# Reading an Antibody Interface, One Change at a Time

The target is an orphan protein from Gammaproteobacteria; the sequence shown may be one domain of it.

Target sequence: MSLGIVSLLFYSQVSLAAVQDEINHLLGFVASTHCQYERNGEYHLGPKALAHIEKKYAYYKKEIKTAEDFIALSATKSSMSGREYLVHCPNQTVIPSKTWLLMELKAFRSLKAAQ

Starting design, an antibody Fv numbered sequentially along each chain: VH: EVQLVQSGAEVKKPGASVKVSCKASGYGATINEVYWVRQAPGQGLEWIGEIDDLDDYINFNEKFKSRATLTVDTSTSTAYLELSSLRSEDTAVYYCARQKKTSYWGQGTLVTVSS VL: DIQMTQSPSSLSASVGDRVTITCKASQNVKKYLAWFQQKPGKAPKGLIYSATKLFSGVPSRFSGSGSGTDFTLTISSLQPEDFATYYCQQYSSVPDTFGQGTKVEIK

Co-folded model of the target and the binder:
């Protein structure tokens, strides 16, 4: 009884912090990438890609409840052109930014679960 | 409650330029994306172009591409349409609009082009 | 460019009538269709987006249906404030294009 109550309270607090930790991790992942970030036909390095994603994050902040929301609204596609953002890593197939960040989110969650 | 407030009516001679402003007002109002539409007297609606400053994205109806400029000043929450080389057929009410969960339209700006 | 053709061009109706306006696209626009209401001397007001979804604050007597090329705006019970011109707009491909309008007048 008492253990279950404490677990529910802690779970609630950890869930809130976990979402922010996940978003912060993804932002750091973008900032440090060696890949080129393609947006509307133009290529950007990590710091410039980060600045753009942070601009969209700030714009959509009220609508973002999960890390998946953050990816969908801030780092997936141009809202007006509809073009997906693409990631060009050396010697690798071009992949959508959405796929790239969802893979990293999954890896981060697996690491946190092992702790 | 966000409102789009446009600049006042303009009278221009053929060959001149006009710059119409569209300011987002209200608490927390921001503007990063709008589209522009015009309506000649007694006529329907004609799409001019759109801008999304979050993505460095601008696109135009080809009819206007050589004469129209779209900009956004995020520090003042104001979007601008500039139309150059004006002709009498450019006489119209010019609207800015943005469509989210709520439909936002400016009140319109009458531009009259006459000799 | 995708042409949008509205029918009818105008209609007369009484308060309480059910009004139906159609919009046909020359190419598949999927669900990327909006409806607007405009009264004389005023800016357009959004009614419907994504073919079927109401903008915030729009009365439930307005509804939209269709996808692809054939779309319908329905006003289930016409009110005095609904006398206006109605436009459809496709936003599937650039340039966005509008129908020529349907004027709804009091009988």
């Amino acid at each position: 009884m008492s253990l279950g109550i404490v677990s529910l309270l802690f779970y609630s607090q950890v869930s809130l912090a976990a979402v922010q930790d996940e978003i912060n991790h993804l932002l750091g992942f973008v900032a440090s990438t060696h890949c080129q970030y393609e947006r509307n036909g133009e290529y950007h390095l990590g710091p410039k890609a980060l600045a753009h994603i942070e601009k969209k994050y700030a714009y959509y902040k009220k609508e973002i409840k999960t890390a998946e929301d953050f990816i969908a609204l801030s780092a997936t596609k141009s809202s007006m052109s509809g073009r997906e953002y693409l990631v060009h890593c050396p010697n690798q197939t071009v992949i959508p930014s959405k796929t790239w960040l969802l893979m990293e989110l999954k890896a981060f969650r697996s690491l946190k679960a092992a702790q | 409650e966000v409102q789009l407030v446009q600049s006042g009516a303009e009278v221009k001679k053929p060959g001149a330029s006009v710059k119409v402003s569209c300011k987002a007002s209200g608490y927390g109002a921001t503007i990063n994306e709008v589209y522009w539409v015009r309506q000649a007297p007694g006529q329907g609606l004609e799409w001019i172009g759109e801008i999304d400053d979050l993505d460095d994205y601008i696109n135009f109806n080809e009819k206007f591409k050589s004469r129209a400029t779209l900009t956004v000043d995020t520090s003042t929450s104001t979007a601008y349409l500039e139309l150059s080389s004006l002709r009498s057929e450019d006489t119209a009410v010019y609207y800015c609009a943005r469509q989210k969960k709520t439909s936002y339209w400016g009140q319109g700006t009458l531009v009259t082009v006459s000799s | 460019d995708i042409q949008m053709t509205q029918s009818p061009s105008s209609l007369s109706a009484s308060v309480g009538d059910r009004v139906t306006i159609t919009c046909k696209a020359s190419q598949n626009v999927k669900k990327y269709l909006a409806w607007f209401q405009q009264k004389p001397g005023k800016a357009p007001k959004g009614l419907i987006y994504s073919a079927t979804k109401l903008f915030s604050g729009v009365p439930s007597r307005f509804s939209g249906s269709g996808s692809g090329t054939d779309f319908t705006l329905t006003i289930s019970s016409l009110q005095p404030e609904d006398f206006a011109t109605y436009y459809c707009q496709q936003y599937s491909s650039v340039p966005d294009t509008f129908g020529q309008g349907t004027k709804v007048e009091i009988k």

Every structure and outcome below is computed from models and interface scores; none is measured by experiment.

## 1. VH positions 33 and 98

I need a binder at least as good as the starting design. Does the variant with VH glutamate 33 to glycine (CDR-H1) and arginine 98 to lysine (CDR-H3) clear that bar?

Prediction: Yes, and it surpasses it by a wide margin, becoming the running best. Glu33 rests against the target's Met80, while Gly33 only grazes it. Arg98 hydrogen-bonds to target Tyr59; Lys98 has no steady partner. Elsewhere, VH Glu50 gains a salt bridge with target Arg83, and VH Asp52 a hydrogen bond to Ser78. Perhaps a charged side chain suits oily Met80 poorly, but the two changes come together and neither can take the credit.

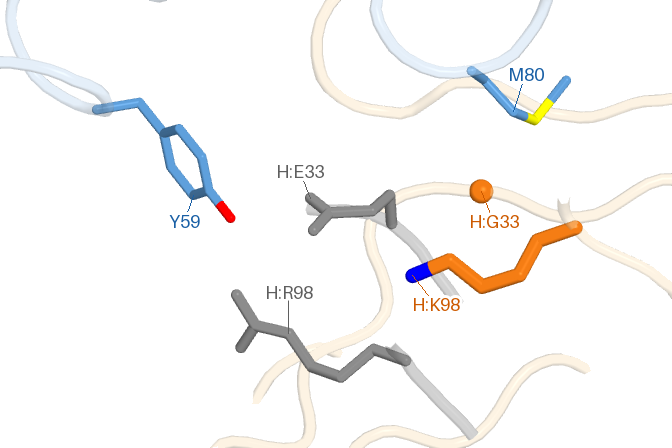
Close-up of VH glutamate 33 to glycine and arginine 98 to lysine, with old side chains gray, new ones orange, and target Tyr59 and Met80 blue. In every panel, a dashed line is a polar contact in that particular model; a bond that most other predictions lack is treated as absent in the text.

## 2. VH position 57 and VL position 92

Give a verdict on VH tyrosine 57 to asparagine (CDR-H2) with VL serine 92 to glycine (CDR-L3): tighter, looser, or same binding?

Prediction: Tighter, and this variant is the new running best. Tyr57 lies against the target's Asn40 and Glu42; the smaller Asn57 keeps only Asn40. VL position 92 merely brushes target Arg83 before and after. The clearest gain is nearby, where VL Asp96 forms a salt bridge with Arg83. Opposite charges may help here, though the contacts don't show which change is responsible.

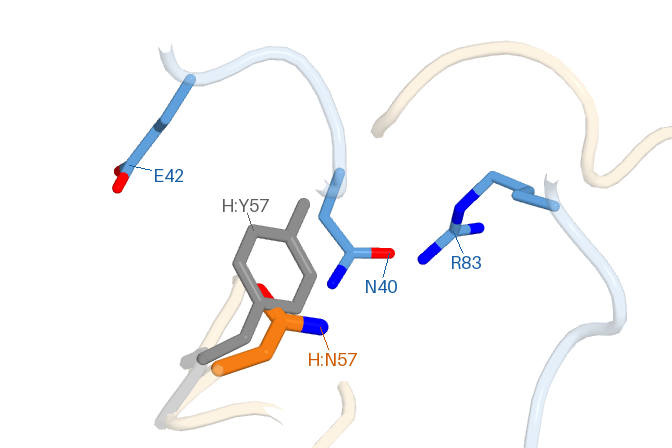
Close-up of VH tyrosine 57 to asparagine, with target Asn40, Glu42 and Arg83.

## 3. VH position 33 again

Would you kindly tell me whether VH glycine 33 to aspartate (CDR-H1) is a gain or a loss for binding, in your view?

Prediction: Seemingly a loss, so the running best stays. Asp33 makes more contact with target Met80 than Gly33 does, yet two VL salt bridges disappear: Lys31 with target Glu84, and Asp96 with target Arg83. A likely reason is that a negative charge gains little from a nonpolar methionine side chain.

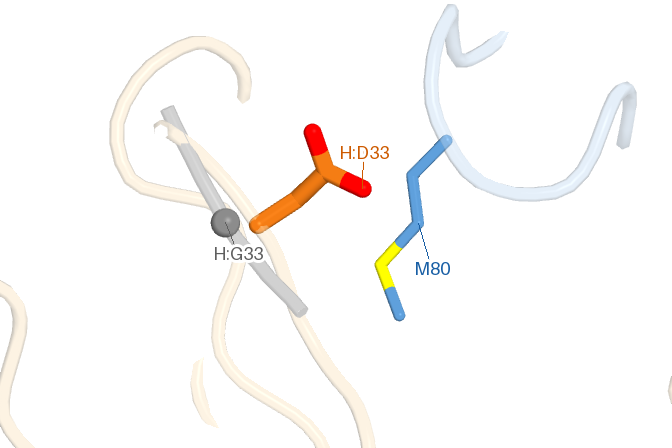
Close-up of VH glycine 33 to aspartate, with target Met80.

## 4. VH position 59

I need a binder at least as good as the running best. Does VH asparagine 59 to glutamine (CDR-H2) clear that bar?

Prediction: Yes, it does better, and it is carried forward. Asn59 only skims the target's Arg83. Gln59 instead hydrogen-bonds through its side chain to the backbone of target Asn40. The salt bridge between VL Asp96 and Arg83 is lost along the way. Glutamine has the same amide group on a longer side chain, and that extra reach probably helps.

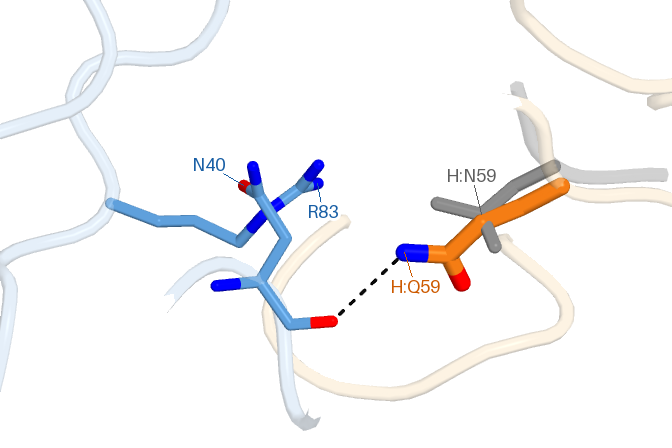
Close-up of VH asparagine 59 to glutamine, with target Asn40 and Arg83.

## 5. VH position 34

Give a verdict on VH valine 34 to serine (CDR-H1): tighter, looser, or same binding?

Prediction: Looser, and the running best is unchanged. Both side chains have only slight contact with target Met80, and VH Asp55 even gains a hydrogen bond to target Ser78. The listed contacts therefore don't explain the loss.

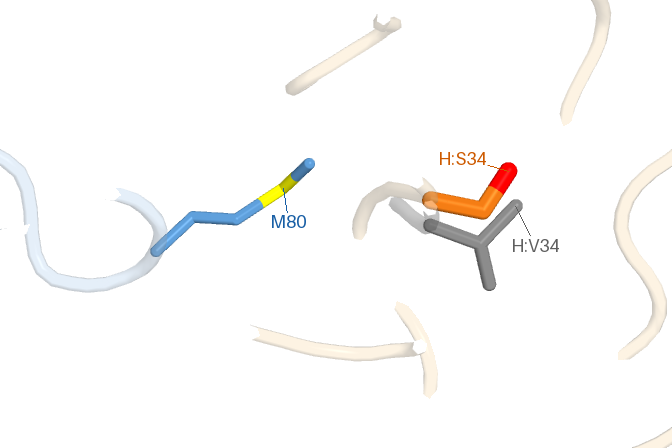
Close-up of VH valine 34 to serine, with target Met80.

## 6. VH position 54

Would you kindly tell me whether VH leucine 54 to tyrosine (CDR-H2) is a gain or a loss for binding, in your view?

Prediction: Seemingly a loss, and a large one; the running best stands. Leu54 nestles against the target's Lys56, Tyr59 and Tyr60. With Tyr54 the model finds no placement it can trust, so there are no new contacts to interpret. Tyrosine is bulkier and more polar than leucine, which may make it a poor replacement in this spot.

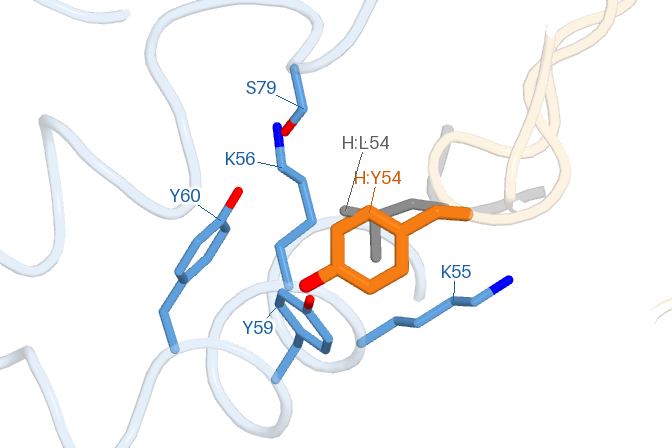
Close-up of VH leucine 54 to tyrosine, with target Lys55, Lys56, Tyr59, Tyr60 and Ser79.

## 7. VH position 35 and VL position 91

I need a binder at least as good as the running best. Does the variant with VH tyrosine 35 to phenylalanine (CDR-H1) and VL tyrosine 91 to leucine (CDR-L3) clear that bar?

Prediction: No, it falls far short and is set aside. VH Tyr35 hydrogen-bonds to the backbone of target Met80 and lies against its side chain; Phe35 barely meets it. VL Tyr91 covers target Ser81, a contact Leu91 loses, although the backbone at 91 still hydrogen-bonds to target Arg83. Phenylalanine lacks tyrosine's hydroxyl, which may matter, but the pair can't be separated here.

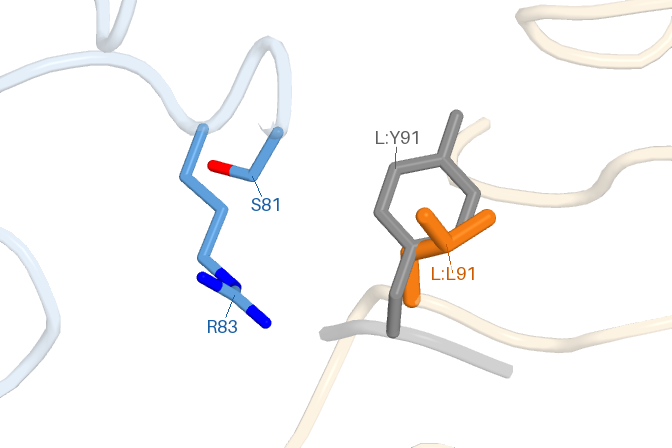
Close-up of VL tyrosine 91 to leucine, with target Ser81 and Arg83.

## 8. VH position 33 and VL position 91

Give a verdict on VH glycine 33 to phenylalanine (CDR-H1) with VL tyrosine 91 to tryptophan (CDR-L3): tighter, looser, or same binding?

Prediction: Much looser, so the running best remains. On paper the contacts grow: Phe33 presses on target Met80, and Trp91 keeps tyrosine's contacts while adding a side-chain hydrogen bond to the backbone of Ser81. The one listed loss is the salt bridge between VL Lys31 and target Glu84. Both new side chains are larger, so crowding is possible, but the contacts don't settle it.

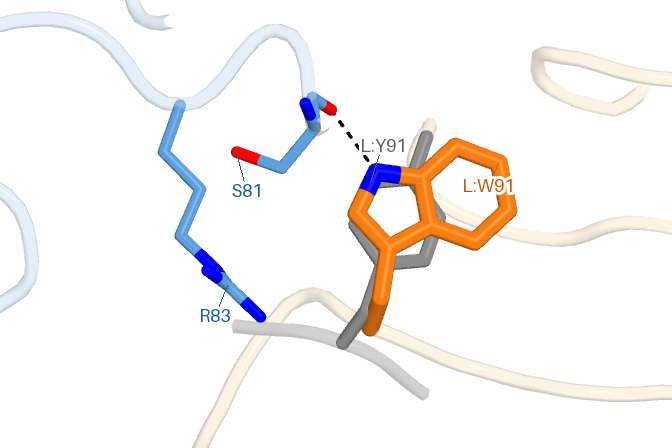
Close-up of VL tyrosine 91 to tryptophan, with target Ser81 and Arg83.

## 9. VH position 57 again

Would you kindly tell me whether VH asparagine 57 to glycine (CDR-H2) is a gain or a loss for binding, in your view?

Prediction: Seemingly a heavy loss; the running best is kept. Asn57 sits against target Asn40, whereas Gly57 has no steady contact. New hydrogen bonds from VH Asp52 and Asp55 to target Ser78 don't make up for it. Glycine has no side chain to offer Asn40, which is the likeliest reason.

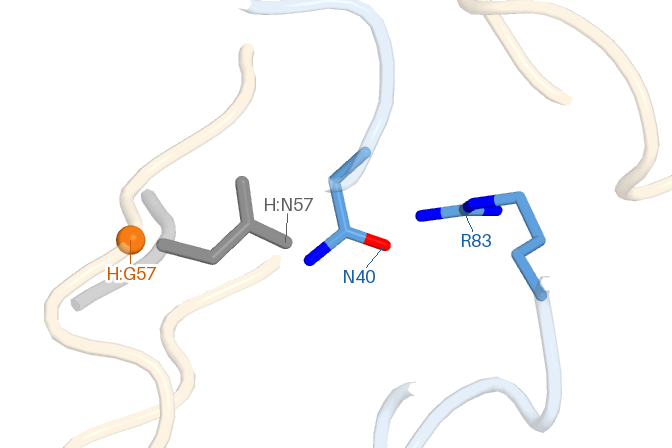
Close-up of VH asparagine 57 to glycine, with target Asn40 and Arg83.

## 10. VL position 91 alone

I need a binder at least as good as the running best. Does VL tyrosine 91 to glutamine (CDR-L3) clear that bar?

Prediction: No, it falls short, and the running best holds. Gln91 keeps the backbone hydrogen bond to target Arg83 but loses the contact with Ser81. VH Asn32 gains contact with target Tyr59, and VH Asp52 and Asp55 gain hydrogen bonds to Ser78, without rescuing the result. The loss of an aromatic ring probably counts against this change.

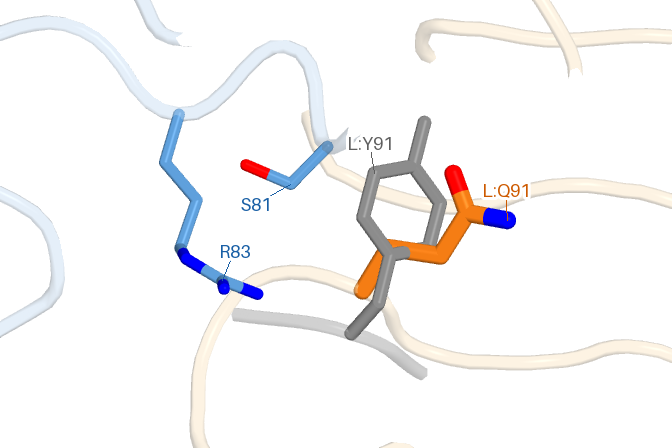
Close-up of VL tyrosine 91 to glutamine, with target Ser81 and Arg83.

## 11. VH position 57 and VL position 91

Give a verdict on VH asparagine 57 to serine (CDR-H2) with VL tyrosine 91 to asparagine (CDR-L3): tighter, looser, or same binding?

Prediction: Looser; the running best carries on. Ser57 has only a faint touch on target Asn40. Asn91 swaps tyrosine's packing on Ser81 for a side-chain hydrogen bond to that residue's backbone. VH Tyr35 and Glu50 both lose their hold on target Met80. Each new side chain is smaller than the old one, which may weaken the fit, though the two effects are not isolated.

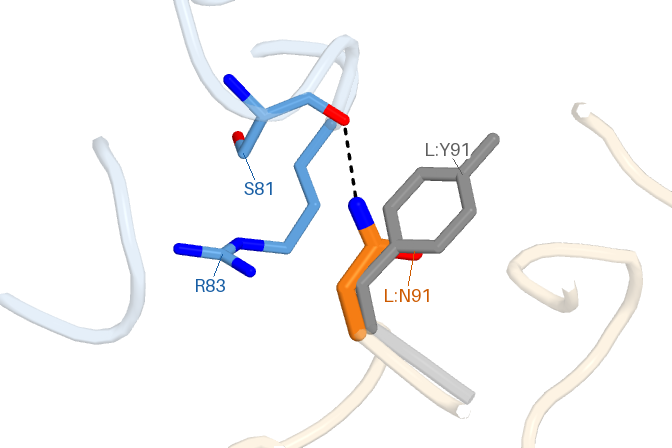
Close-up of VL tyrosine 91 to asparagine, with target Ser81 and Arg83.

## 12. VH position 51

Would you kindly tell me whether VH isoleucine 51 to asparagine (CDR-H2) is a gain or a loss for binding, in your view?

Prediction: Seemingly a loss, leaving the running best in place. Position 51 scarcely meets target Met80 either way. VH Asp52 gains a hydrogen bond to target Ser78, but VH Tyr35 no longer packs against Met80. Replacing a nonpolar side chain with a polar one may unsettle its neighbors.

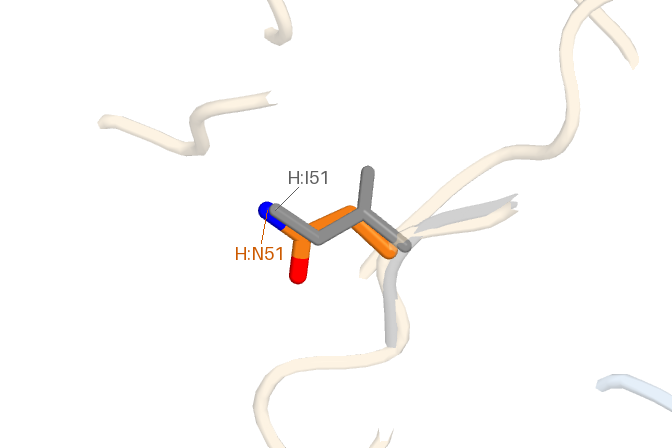
Close-up of VH isoleucine 51 to asparagine, with no target residue close enough to be drawn.

## 13. VH position 100

I need a binder at least as good as the running best. Does VH lysine 100 to tyrosine (CDR-H3) clear that bar?

Prediction: Yes, it surpasses it and becomes the running best. Lys100 has only a passing contact with target Ser79. Tyr100 hydrogen-bonds to target Lys77 and covers Met80, Ser81 and Gly82. The change removes a positive charge near Lys77 and supplies an aromatic ring, and both probably help.

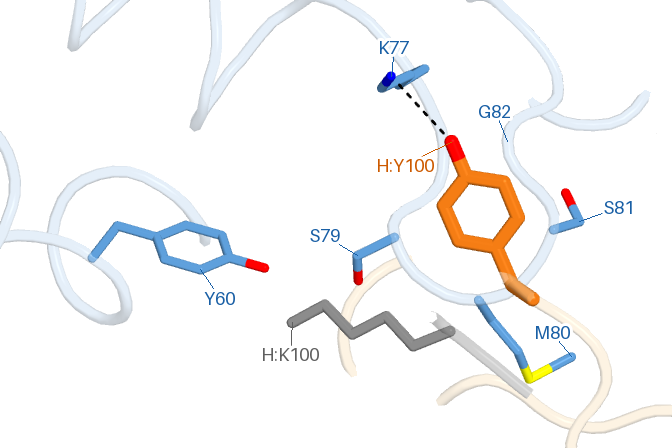
Close-up of VH lysine 100 to tyrosine, with target Tyr60, Lys77, Ser79, Met80, Ser81 and Gly82.

## 14. VH position 34 again

Give a verdict on VH valine 34 to proline (CDR-H1): tighter, looser, or same binding?

Prediction: Looser, so the running best stays. Pro34, like Val34, hardly meets target Met80. What disappears is the hydrogen bond between VH Asn32 and target Tyr59. Proline is unusually rigid, and that may disturb the loop nearby.

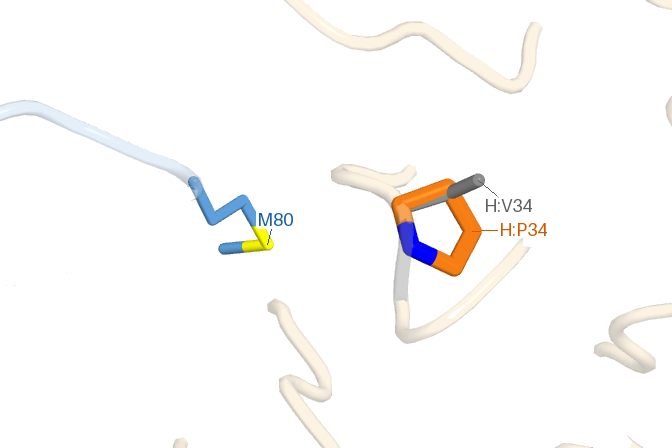
Close-up of VH valine 34 to proline, with target Met80.

## 15. VH positions 51 and 52

Would you kindly tell me whether VH isoleucine 51 to leucine with aspartate 52 to serine (both CDR-H2) is a gain or a loss for binding, in your view?

Prediction: Seemingly a loss; the running best is retained. The changed residues keep much the same contacts with target Met80. The shift is at VH Asp55, which gives up its contacts with target Arg39 and Asn40 for new ones with Ser78 and Ser79. Why this happens, and which change causes it, the contacts don't say.

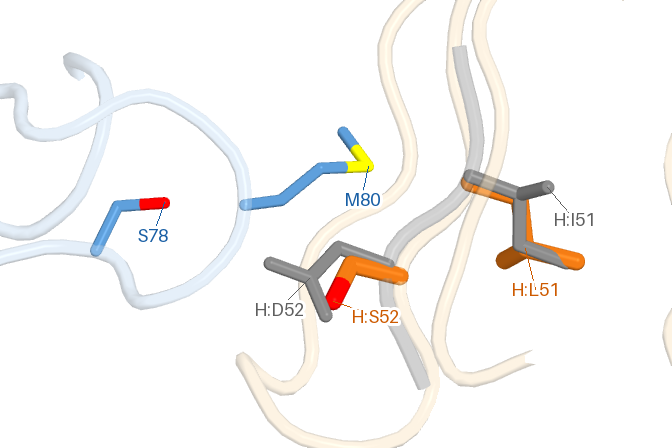
Close-up of VH isoleucine 51 to leucine and aspartate 52 to serine, with target Ser78 and Met80.

## 16. VH position 100 again

I need a binder at least as good as the running best. Does VH tyrosine 100 to glutamate (CDR-H3) clear that bar?

Prediction: No, it falls short, and the running best is unchanged. Glu100 forms a salt bridge with target Lys77 but abandons Met80, Ser81 and Gly82, and VH Tyr35 also loses its contact with Met80. The new charge pair apparently doesn't repay the loss of tyrosine's broad aromatic surface.

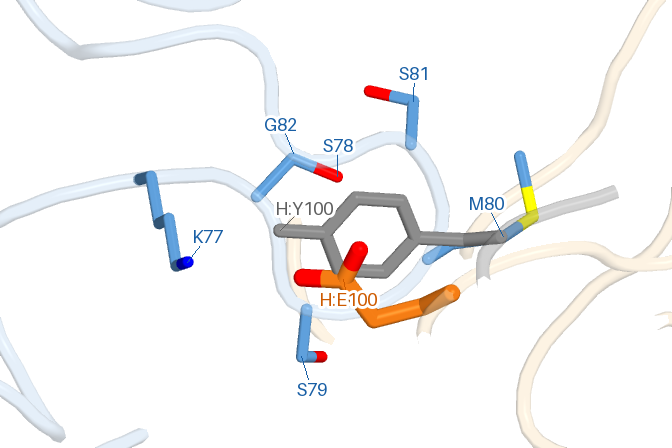
Close-up of VH tyrosine 100 to glutamate, with target Lys77, Ser78, Ser79, Met80, Ser81 and Gly82.

## The best design overall

The overall best is the variant from section 13, predicted to be far better than the start. It carries Gly33, Asn57, Gln59, Lys98 and Tyr100 in VH, and Gly92 in VL.

Final design: VH: EVQLVQSGAEVKKPGASVKVSCKASGYGATINGVYWVRQAPGQGLEWIGEIDDLDDNIQFNEKFKSRATLTVDTSTSTAYLELSSLRSEDTAVYYCAKQYKTSYWGQGTLVTVSS VL: DIQMTQSPSSLSASVGDRVTITCKASQNVKKYLAWFQQKPGKAPKGLIYSATKLFSGVPSRFSGSGSGTDFTLTISSLQPEDFATYYCQQYGSVPDTFGQGTKVEIK

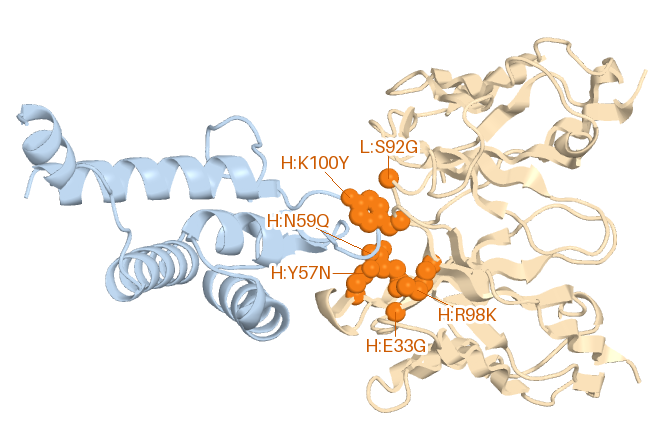
The whole final complex, target pale blue and binder pale orange, with side chains that differ from the start shown as orange spheres.

## What this target wants from a binder

The predictions favor an interface carried mainly by CDR-H2. VH Asp55 is its hub, with a salt bridge to target Lys56 and further contacts with Arg39, Asn40, His52, Ser78 and Tyr85. VH Asp56 pairs with target Lys55, so acidic side chains suit this basic patch. Beside them, position 54 favors leucine against Lys56, Tyr59 and Tyr60; tyrosine there is predicted to be far worse.

Around target Asn40, the predictions favor medium-sized amides: asparagine at VH 57 and glutamine at VH 59. Glycine at 57 looks costly; serine also does poorly, but only alongside another change.

Near target Met80, glycine is favored at VH 33. Aspartate is worse there, and phenylalanine fares badly in a pair. Tyrosine at VH 35 looks worth keeping, although its replacement is never tested alone. Tyrosine at VH 100 is preferred to both lysine and glutamate, which points to an aromatic surface over charge alone.

In VL, the predictions favor tyrosine at 91. Glutamine is worse by itself, while leucine, tryptophan and asparagine fail only in combinations. Finally, avoid disturbing VH Val34 and Ile51: they barely meet the target, yet every change tried there is predicted to weaken binding, with leucine at 51 tested only alongside a change at 52.